Engineer: The target is an ATP-binding protein from the Bacteroidota/Chlorobiota group: MSSKNKVNDKVKNPKSDYPELRVKSSTENLVRIREFVNNSARKFGISEEIVGSLVLAVDEASSNIIRHAYKNQPDGEITVVLFVEDNQCTIVLTDHGVGFNPDQVRTPDMVAYLKEKKRGGLGIHLMKKLMDEVDYHSVTGEYNKLVLRKKIA

The starting minibinder is: MTVAELLEILENYVEEQEEYKPFSKIVRKVARKYSKNEYFTREKLRELKKELRRRLMKGPGGGENRDVVRAFLERASAFLEMLDEMEEE

Backbone model:
């Protein structure tokens, strides 16, 4: 008996190379993103510690897309692709919202941060701390791509 | 930086996250256990994570949202560790 049931809403045709998840920019979909990254990374044999770092970084990245790129509007699209090449795990998050380049966020002076009662900006540093590379590409009016890479040992 | 200061920053960070926002009051309650002069250490990170888990698993509806609680605890732990490391630099 052959299975003719297809799974189009979470994983593309296996001939398309890499695991991919596509969801709307609603916060209830954050659990789906976390599960996708966790499960995909484990299938590549990535260690528990590194999988944990990948999930945390993606959780921060996807939260930022919802909040900043889509301004908490739930009808945007977020695409997450995960692959392993050359002993590195790469995760690409694609959105079509307002661009926000994480490289523009300076490492804060924590004394000044507390004294000035600042808020925000620290989650991006968590993402940068967890990954070996954070790369951002934006084409105004078309797409934003955030590329997260971590060596797997 | 003191434990109270780190937890205040964590609380504000949690409030930014729509999914984790309901846990901010618990972060604040945990912060009250520490004196204003108590400094953060790795041993205190373990204590804080244990205390947060204990309170979140006991709260109303906490057992029904175990995935979110687990994600929050991992995120909060990593965030606090990051803050401690940033202070050293």
């Amino acid at each position: 008996m052959s299975s003719k049931n297809k799974v189009n809403d979470k994983v593309k045709n296996p001939k398309s190379d890499y695991p991919e998840l596509r969801v709307k920019s609603s916060t209830e979909n954050l659990v789906r993103i976390r599960e996708f990254v966790n499960n995909s990374a484990r299938k590549f044999g990535i260690s528990e510690e590194i999988v944990g770092s990948l999930v945390l970084a993606v959780d921060e990245a996807s939260s930022n897309i919802i909040r900043h790129a889509y301004k908490n509007q739930p009808d945007g699209e977020i695409t997450v692709v995960l692959f392993v090449e050359d002993n590195q795990c790469t995760i690409v998050l694609t959105d079509h919202g307002v661009g926000f380049n994480p490289d523009q966020v300076r490492t804060p002076d924590m004394v000044a941060y507390l004294k000035e009662k600042k808020r925000g900006g620290l989650g991006i540093h968590l993402m940068k701390k967890l990954m070996d590379e954070v790369d951002y590409h934006s084409v105004t009016g078309e797409y934003n791509k955030l590329v997260l890479r971590k060596k797997i040992a | 930086m003191t434990v109270a200061e780190l937890l205040e920053i964590l609380e504000n960070y949690v409030e930014e996250q729509e999914e984790y926002k309901p846990f901010s009051k618990i972060v604040r309650k945990v912060a009250r256990k520490y004196s204003k002069n108590e400094y953060f250490t790795r041993e205190k990170l373990r204590e804080l994570k244990k205390e947060l888990r204990r309170r979140l698993m006991k709260g109303p509806g906490g057992g029904e949202n175990r995935d979110v609680v687990r994600a929050f605890l991992e995120r909060a732990s990593a965030f606090l560790e990051m803050l401690d490391e940033m202070e050293e630099e």

Where do they meet?

Analyst: The target offers a charged patch (Arg34, Asp59, Glu60, Arg67), a loop around Arg119 and Gly120, and nonpolar side chains including Met110, Leu114, Leu122 and Leu126. The binder meets them with its first, second and fourth helices. All structures and binding effects here are computed from modelled interfaces, not measured.

Engineer: Do the binder mutations Gln17 to His and Glu87 to Ala improve predicted binding?

Analyst: No, it is neither better nor worse. His17, like the loop glutamine before it, only brushes target Glu60 and Ser63, and position 87 has no lasting contact. The start remains the parent sequence.

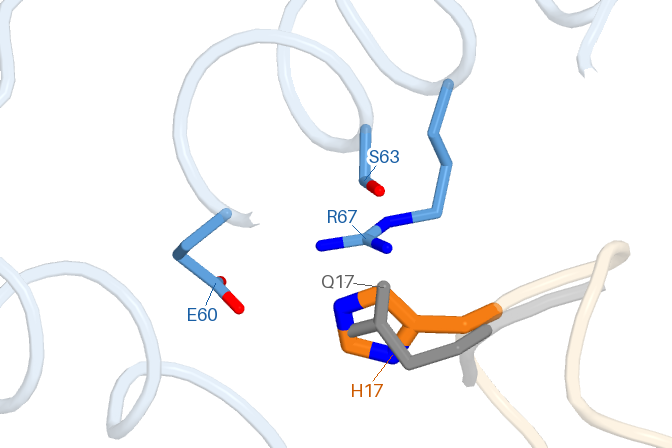
Gln17 to His near target Glu60, Ser63 and Arg67, with the old side chain gray, the new one orange and target residues blue. Here and below, any dashes link polar atoms that lie close in one sampled model; the discussion ignores those that don't recur across predictions.

Engineer: What do Glu16 to Gln, Met86 to Phe and Glu89 to Asp do to predicted affinity?

Analyst: They reduce it. Gln16, in the first helix, keeps a backbone hydrogen bond to target Arg67 but loses its packing there and its bond to the Gly120 backbone. That may outweigh Phe86's added contact with target Thr107 and His125. Position 89 makes no steady contact.

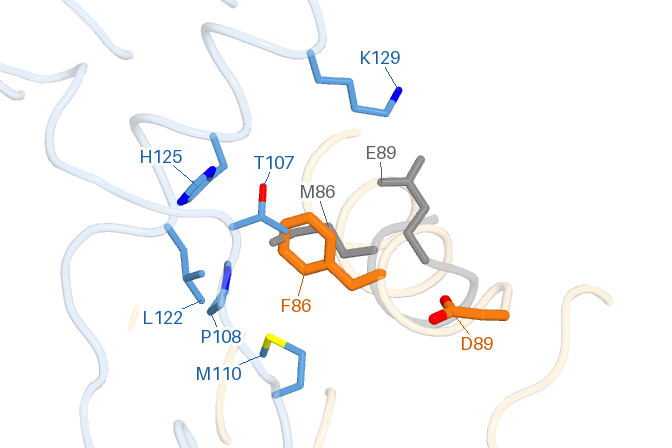
Met86 to Phe and Glu89 to Asp, with target Pro108, Met110 and His125.

Engineer: Is the binder predicted to be worse after Glu5 to Leu, Ala78 to Gly and Glu85 to Arg?

Analyst: Yes, far worse. Leu5 still rests on target Leu114, but Arg85 forfeits the salt bridge to target Lys129, and binder Asn12 lets go of target Arg119. Glycine may also loosen the fourth helix.

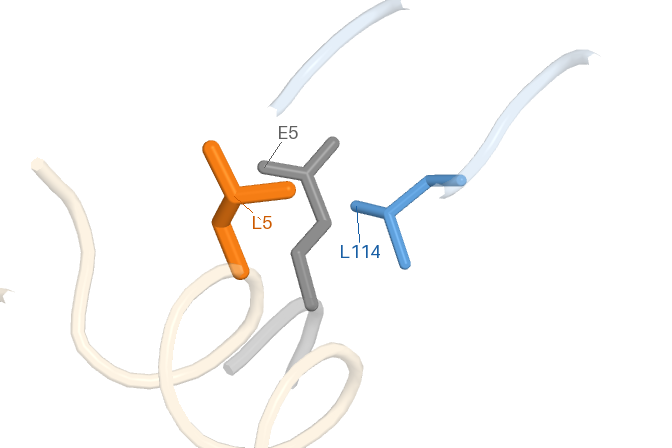
Glu5 to Leu beside target Leu114.

Engineer: Would Glu5 to Arg, Glu19 to Ser and Glu74 to Ser strengthen the modelled grip?

Analyst: No, it weakens greatly, and no reliable complex emerges. Three acids disappear together, including the one bridging to target Arg34 from position 19, but the blame can't be assigned.

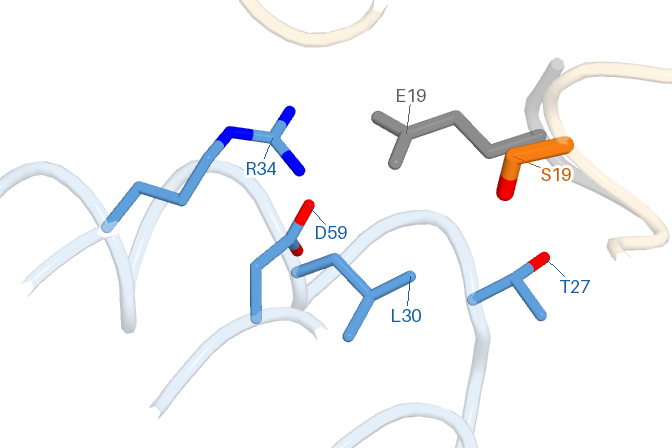
Glu19 to Ser, with target Thr27, Leu30, Arg34 and Asp59.

Engineer: Do Met1 to Phe, Tyr20 to Phe and Arg75 to Lys improve predicted binding?

Analyst: No, it stays about level. Phe1 covers target Met110 and Leu114 as methionine does. Phe20 lacks the hydroxyl that bonds to target Arg34 and Asp59, while Lys75 preserves the salt bridges to Asp59 and Glu60.

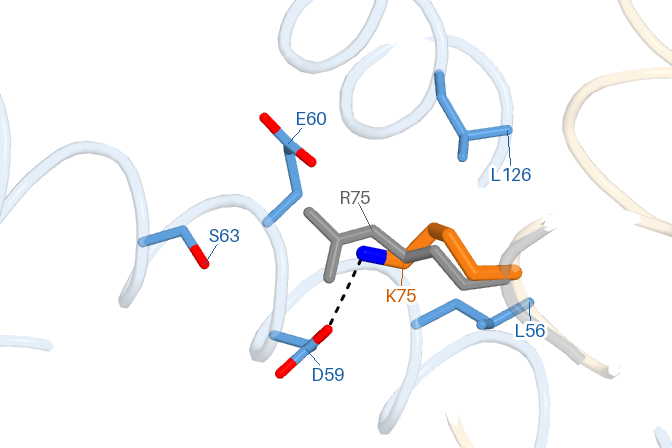
Arg75 to Lys, with target Leu56, Asp59 and Glu60.

Engineer: What happens to expected affinity with Glu5 to Ile and Glu16 to His?

Analyst: It falls. Ile5 keeps the contact with target Leu114. His16 trades the bond to the target's Gly120 backbone for one to Arg119, which binder Asn12 releases. An acid may suit this arginine-rich corner better.

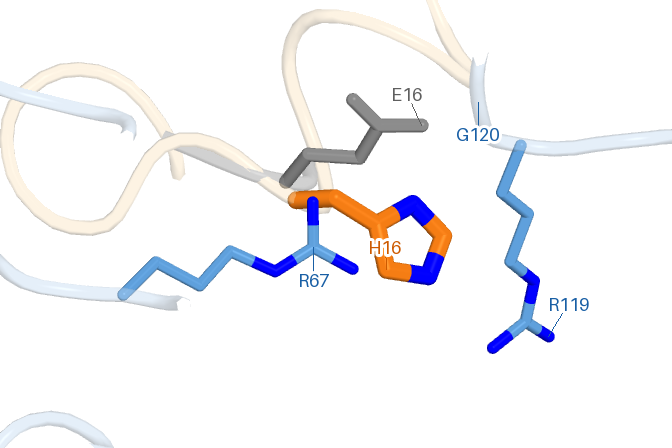
Glu16 to His, with target Arg67, Arg119 and Gly120.

Engineer: Is predicted binding worse after Ile9 to Val, Arg75 to Glu and Leu83 to Glu?

Analyst: Yes, much worse, with no dependable binding position. Glu75 would face target Asp59 and Glu60, probably turning attraction into repulsion. Shortening Ile9 beside target Leu114 or putting a charge at position 83 could also contribute.

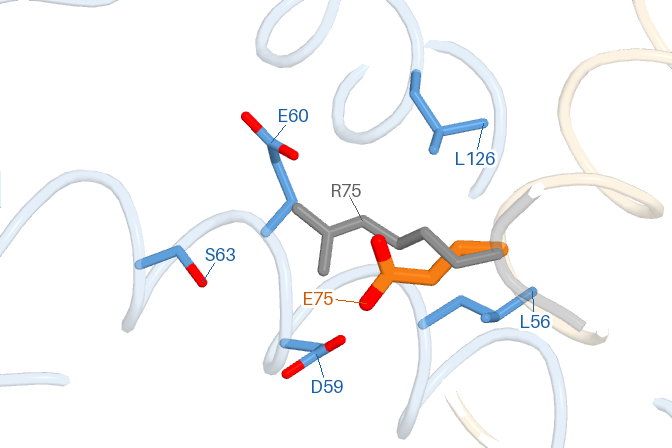
Arg75 to Glu laid onto the parent sequence's pose, near target Asp59 and Glu60.

Engineer: Would Glu16 to Ala and Arg75 to Phe tighten the predicted grip?

Analyst: No, it weakens sharply, and the placement is again uncertain. Alanine has no side chain group to bond to the target's Gly120 backbone, and phenylalanine cannot form salt bridges with its acids.

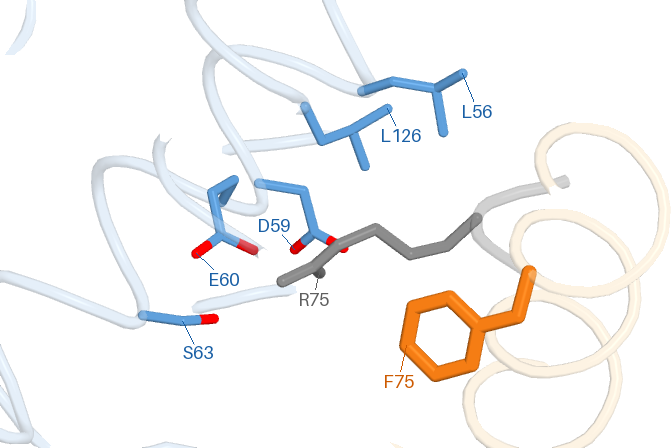
Arg75 to Phe laid onto the parent sequence's pose, near target Leu56, Asp59 and Glu60.

Engineer: Are Glu5 to Gln, Arg75 to Lys and Glu87 to Ala a computed improvement?

Analyst: Yes, and this becomes the parent sequence. Lys75, in the fourth helix, keeps both salt bridges and now lies against target Leu126, while binder Gln17 gains a hydrogen bond to target Ser63. Gln5 stays on target Leu114. Lys75 and Ala87 each appear in earlier designs without a gain, so the credit stays with the combination.

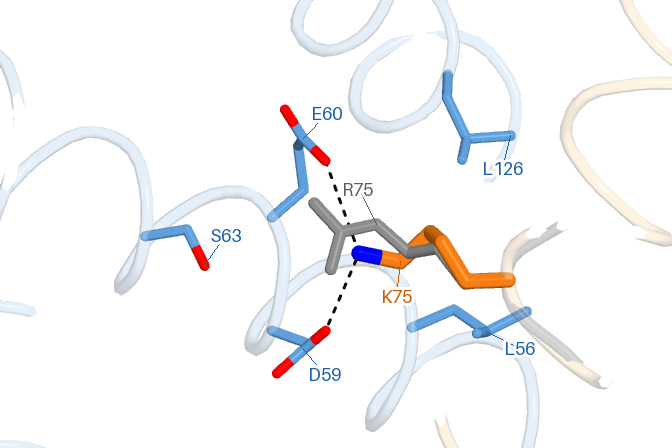
Arg75 to Lys, with target Asp59, Glu60 and Leu126.

Engineer: What do Tyr20 to Phe and Phe79 to His do to predicted affinity?

Analyst: They leave it about the same, so neither is kept. Phe20 again gives up its hydrogen bonds. His79 still packs against target Leu122 and adds Leu126 and a bond to Glu60, perhaps compensating.

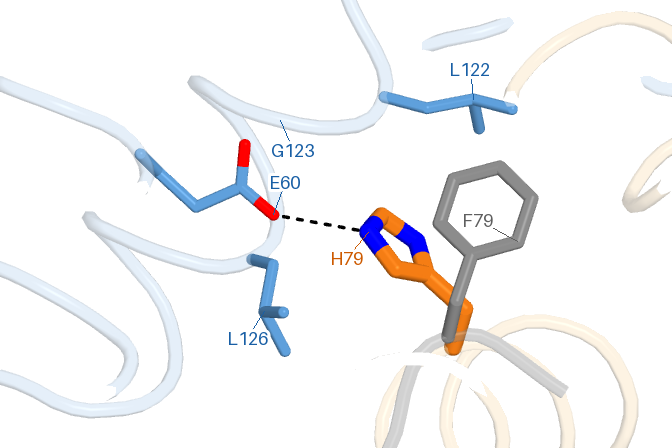
Phe79 to His, with target Glu60, Leu122 and Leu126.

Engineer: Is the binder expected to be worse after Gln17 to His and Ala71 to His?

Analyst: No, it is predicted to bind better, and both join the parent sequence. Ala71 only packs against target Arg34, whereas His71 hydrogen bonds to Arg34 and Asp59 and packs on both. His17 switches from target Ser63 to Glu60. Histidine can donate and accept hydrogen bonds, which plausibly suits this mixed-charge patch.

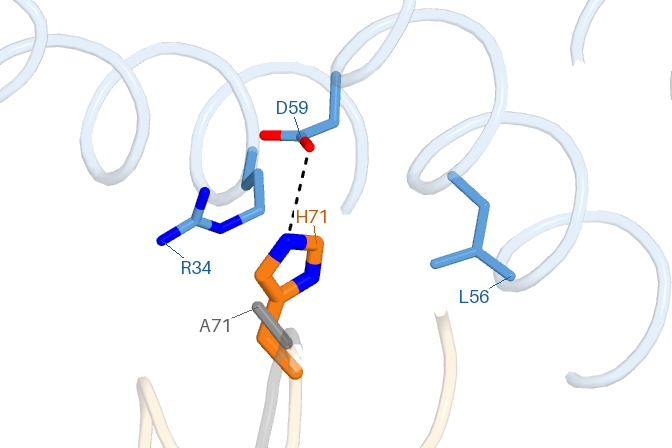
Ala71 to His, with target Arg34, Leu56 and Asp59.

Engineer: Would Asn12 to Gln, His71 to Leu and Met82 to Trp strengthen modelled binding?

Analyst: No, they weaken it considerably. Gln12 loses the bond to target Arg119, and Leu71 cannot hydrogen bond to target Arg34 or Asp59. Bulky Trp82 reaches target Met110 but leaves Leu122 and Leu126. Any of these could matter.

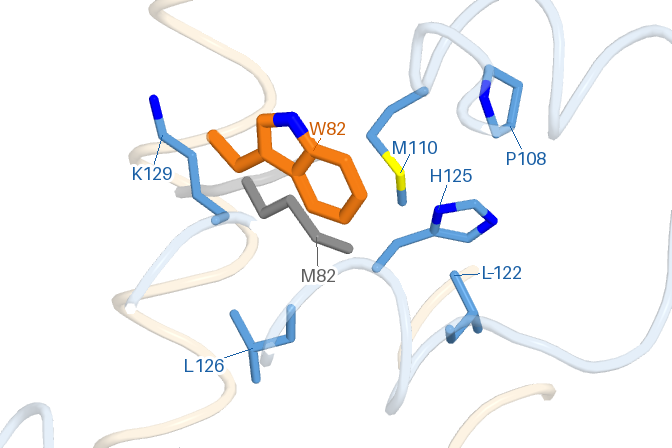
Met82 to Trp, with target Met110, Leu122, His125, Leu126 and Lys129.

Engineer: Do Glu16 to Ser and Leu83 to Trp improve predicted binding?

Analyst: No, they are a large regression. Glu16 bonds to target Arg67 and, in this parent sequence, the Gly121 backbone, but short Ser16 only grazes Arg67. Trp83 gains packing on target Met110, apparently without making up for it.

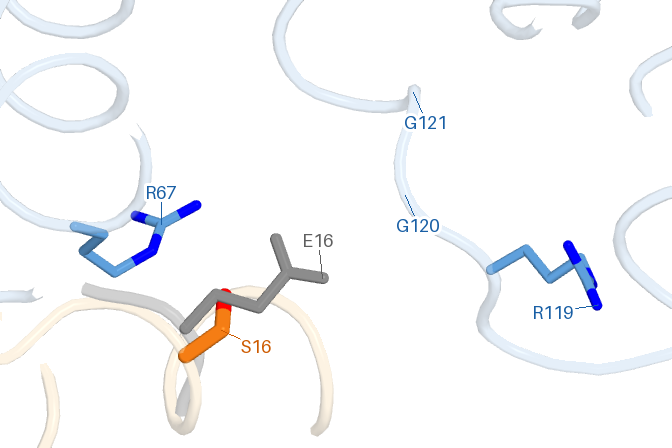
Glu16 to Ser, with target Arg67, Arg119, Gly120 and Gly121.

Engineer: How does expected affinity respond to Tyr13 to Phe, Glu16 to Phe and Lys75 to Arg?

Analyst: It drops steeply. Phe13 loses the hydrogen bond to target Glu60, and Phe16 the one to the Gly121 backbone. Arg75 bridges only to Glu60 and sits near the like-charged target Arg34. It makes both bridges in the starting design, so its surroundings probably matter.

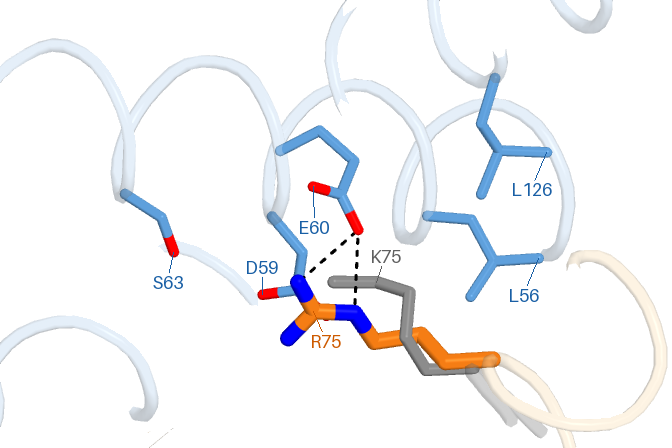
Lys75 to Arg, with target Leu56, Asp59, Glu60 and Leu126.

Engineer: Is predicted binding worse after His17 to Pro and Met86 to Leu?

Analyst: Yes, by a wide margin. Leu86 keeps the packing on target Pro108 and Met110. Pro17 loses the bond to target Glu60, and binder Glu16 and Tyr20 lose bonds to target Arg67 and Asp59, suggesting that rigid proline distorts the loop.

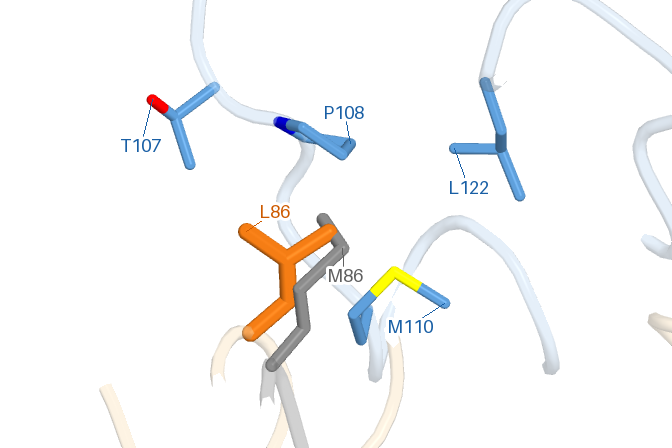
Met86 to Leu, with target Thr107, Pro108, Met110 and Leu122.

Engineer: Would Glu18 to Lys, Glu74 to Asp and Phe79 to Leu strengthen the computed grip?

Analyst: No, it stays roughly where it is, and the parent sequence stands. Lys18 leaves target Thr27 and the shorter Asp74 draws back from Leu56. Leu79 still covers target Leu122 and Leu126, so a ring seems unnecessary there.

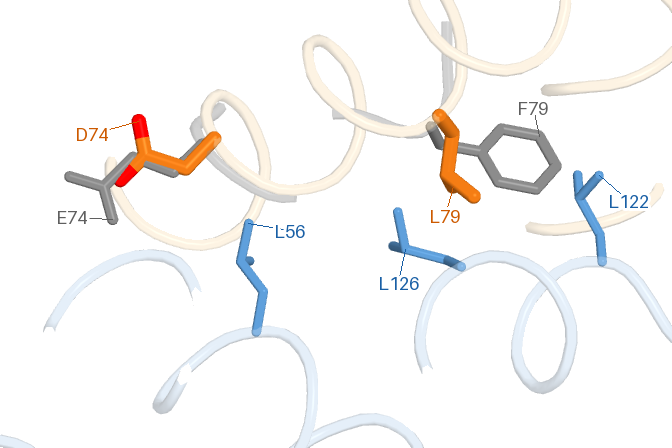
Phe79 to Leu and Glu74 to Asp, with target Leu56, Leu122 and Leu126.

Engineer: Do Phe40 to Leu, Arg54 to Glu and Asp84 to Phe improve predicted binding?

Analyst: Yes, and all three enter the parent sequence. They sit in a loop, the third helix and the fourth helix, and none steadily touches the target. Binder Glu15 gains a salt bridge to target Arg119 while Phe79 leaves Leu126, but the contacts don't explain how these mutations help.

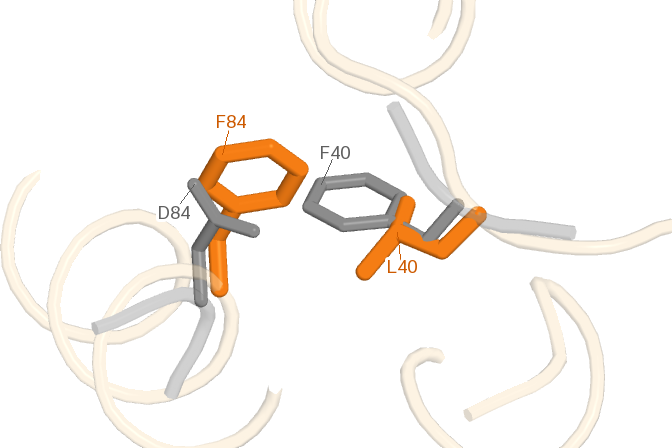
Phe40 to Leu and Asp84 to Phe, with no target residue close enough to draw.

Engineer: What do Tyr13 to Phe, Lys21 to Arg and Ser35 to Gly do to predicted affinity?

Analyst: They leave it about the same and are not kept. Phe13 loses its hydrogen bond but packs against target Glu60 and Gly123, so the hydroxyl looks dispensable here. The other two make no stable contact.

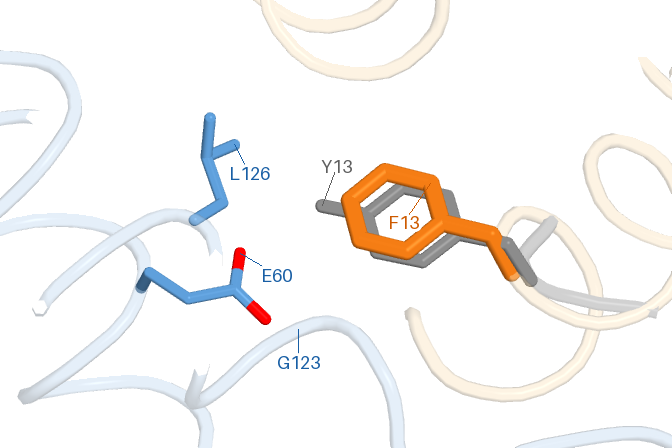
Tyr13 to Phe, with target Glu60, Gly123 and Leu126.

Engineer: Which design is best overall?

Analyst: The one carrying Gln5, His17, Leu40, Glu54, His71, Lys75, Phe84 and Ala87. It is predicted to bind far better than the start, with a confidently modelled interface: MTVAQLLEILENYVEEHEEYKPFSKIVRKVARKYSKNEYLTREKLRELKKELRERLMKGPGGGENRDVVRHFLEKASAFLEMLFEMAEE

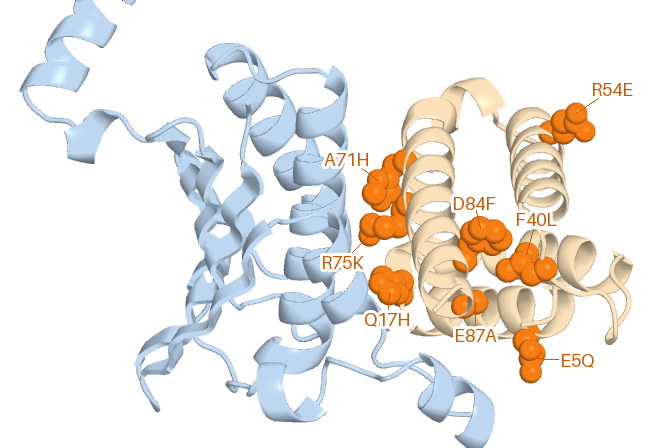
The final complex, with the target pale blue, the binder pale orange and side chains that differ from the start as orange spheres.

Engineer: What does this target want from a binder?

Analyst: The predictions favor a positive residue at binder position 75, here lysine, against target Asp59 and Glu60, supported by histidines at 17 and 71 that hydrogen bond to those acids. They favor Glu16 at the target's glycine loop, since every design replacing it fares worse, with Asn12 and Glu15 at target Arg119 and Glu85 at target Lys129. Binder Met82 and Met86 supply flexible nonpolar packing around target Met110, His125 and Leu126. Position 79 tolerates leucine or histidine, and the hydroxyls of Tyr13 and Tyr20 appear optional.

The predictions disfavor designs with an acid or aromatic ring at 75, proline at 17, leucine at 71, arginine at 85 or tryptophan at 82 or 83. Each of those comes with other mutations, so its individual cost remains an inference.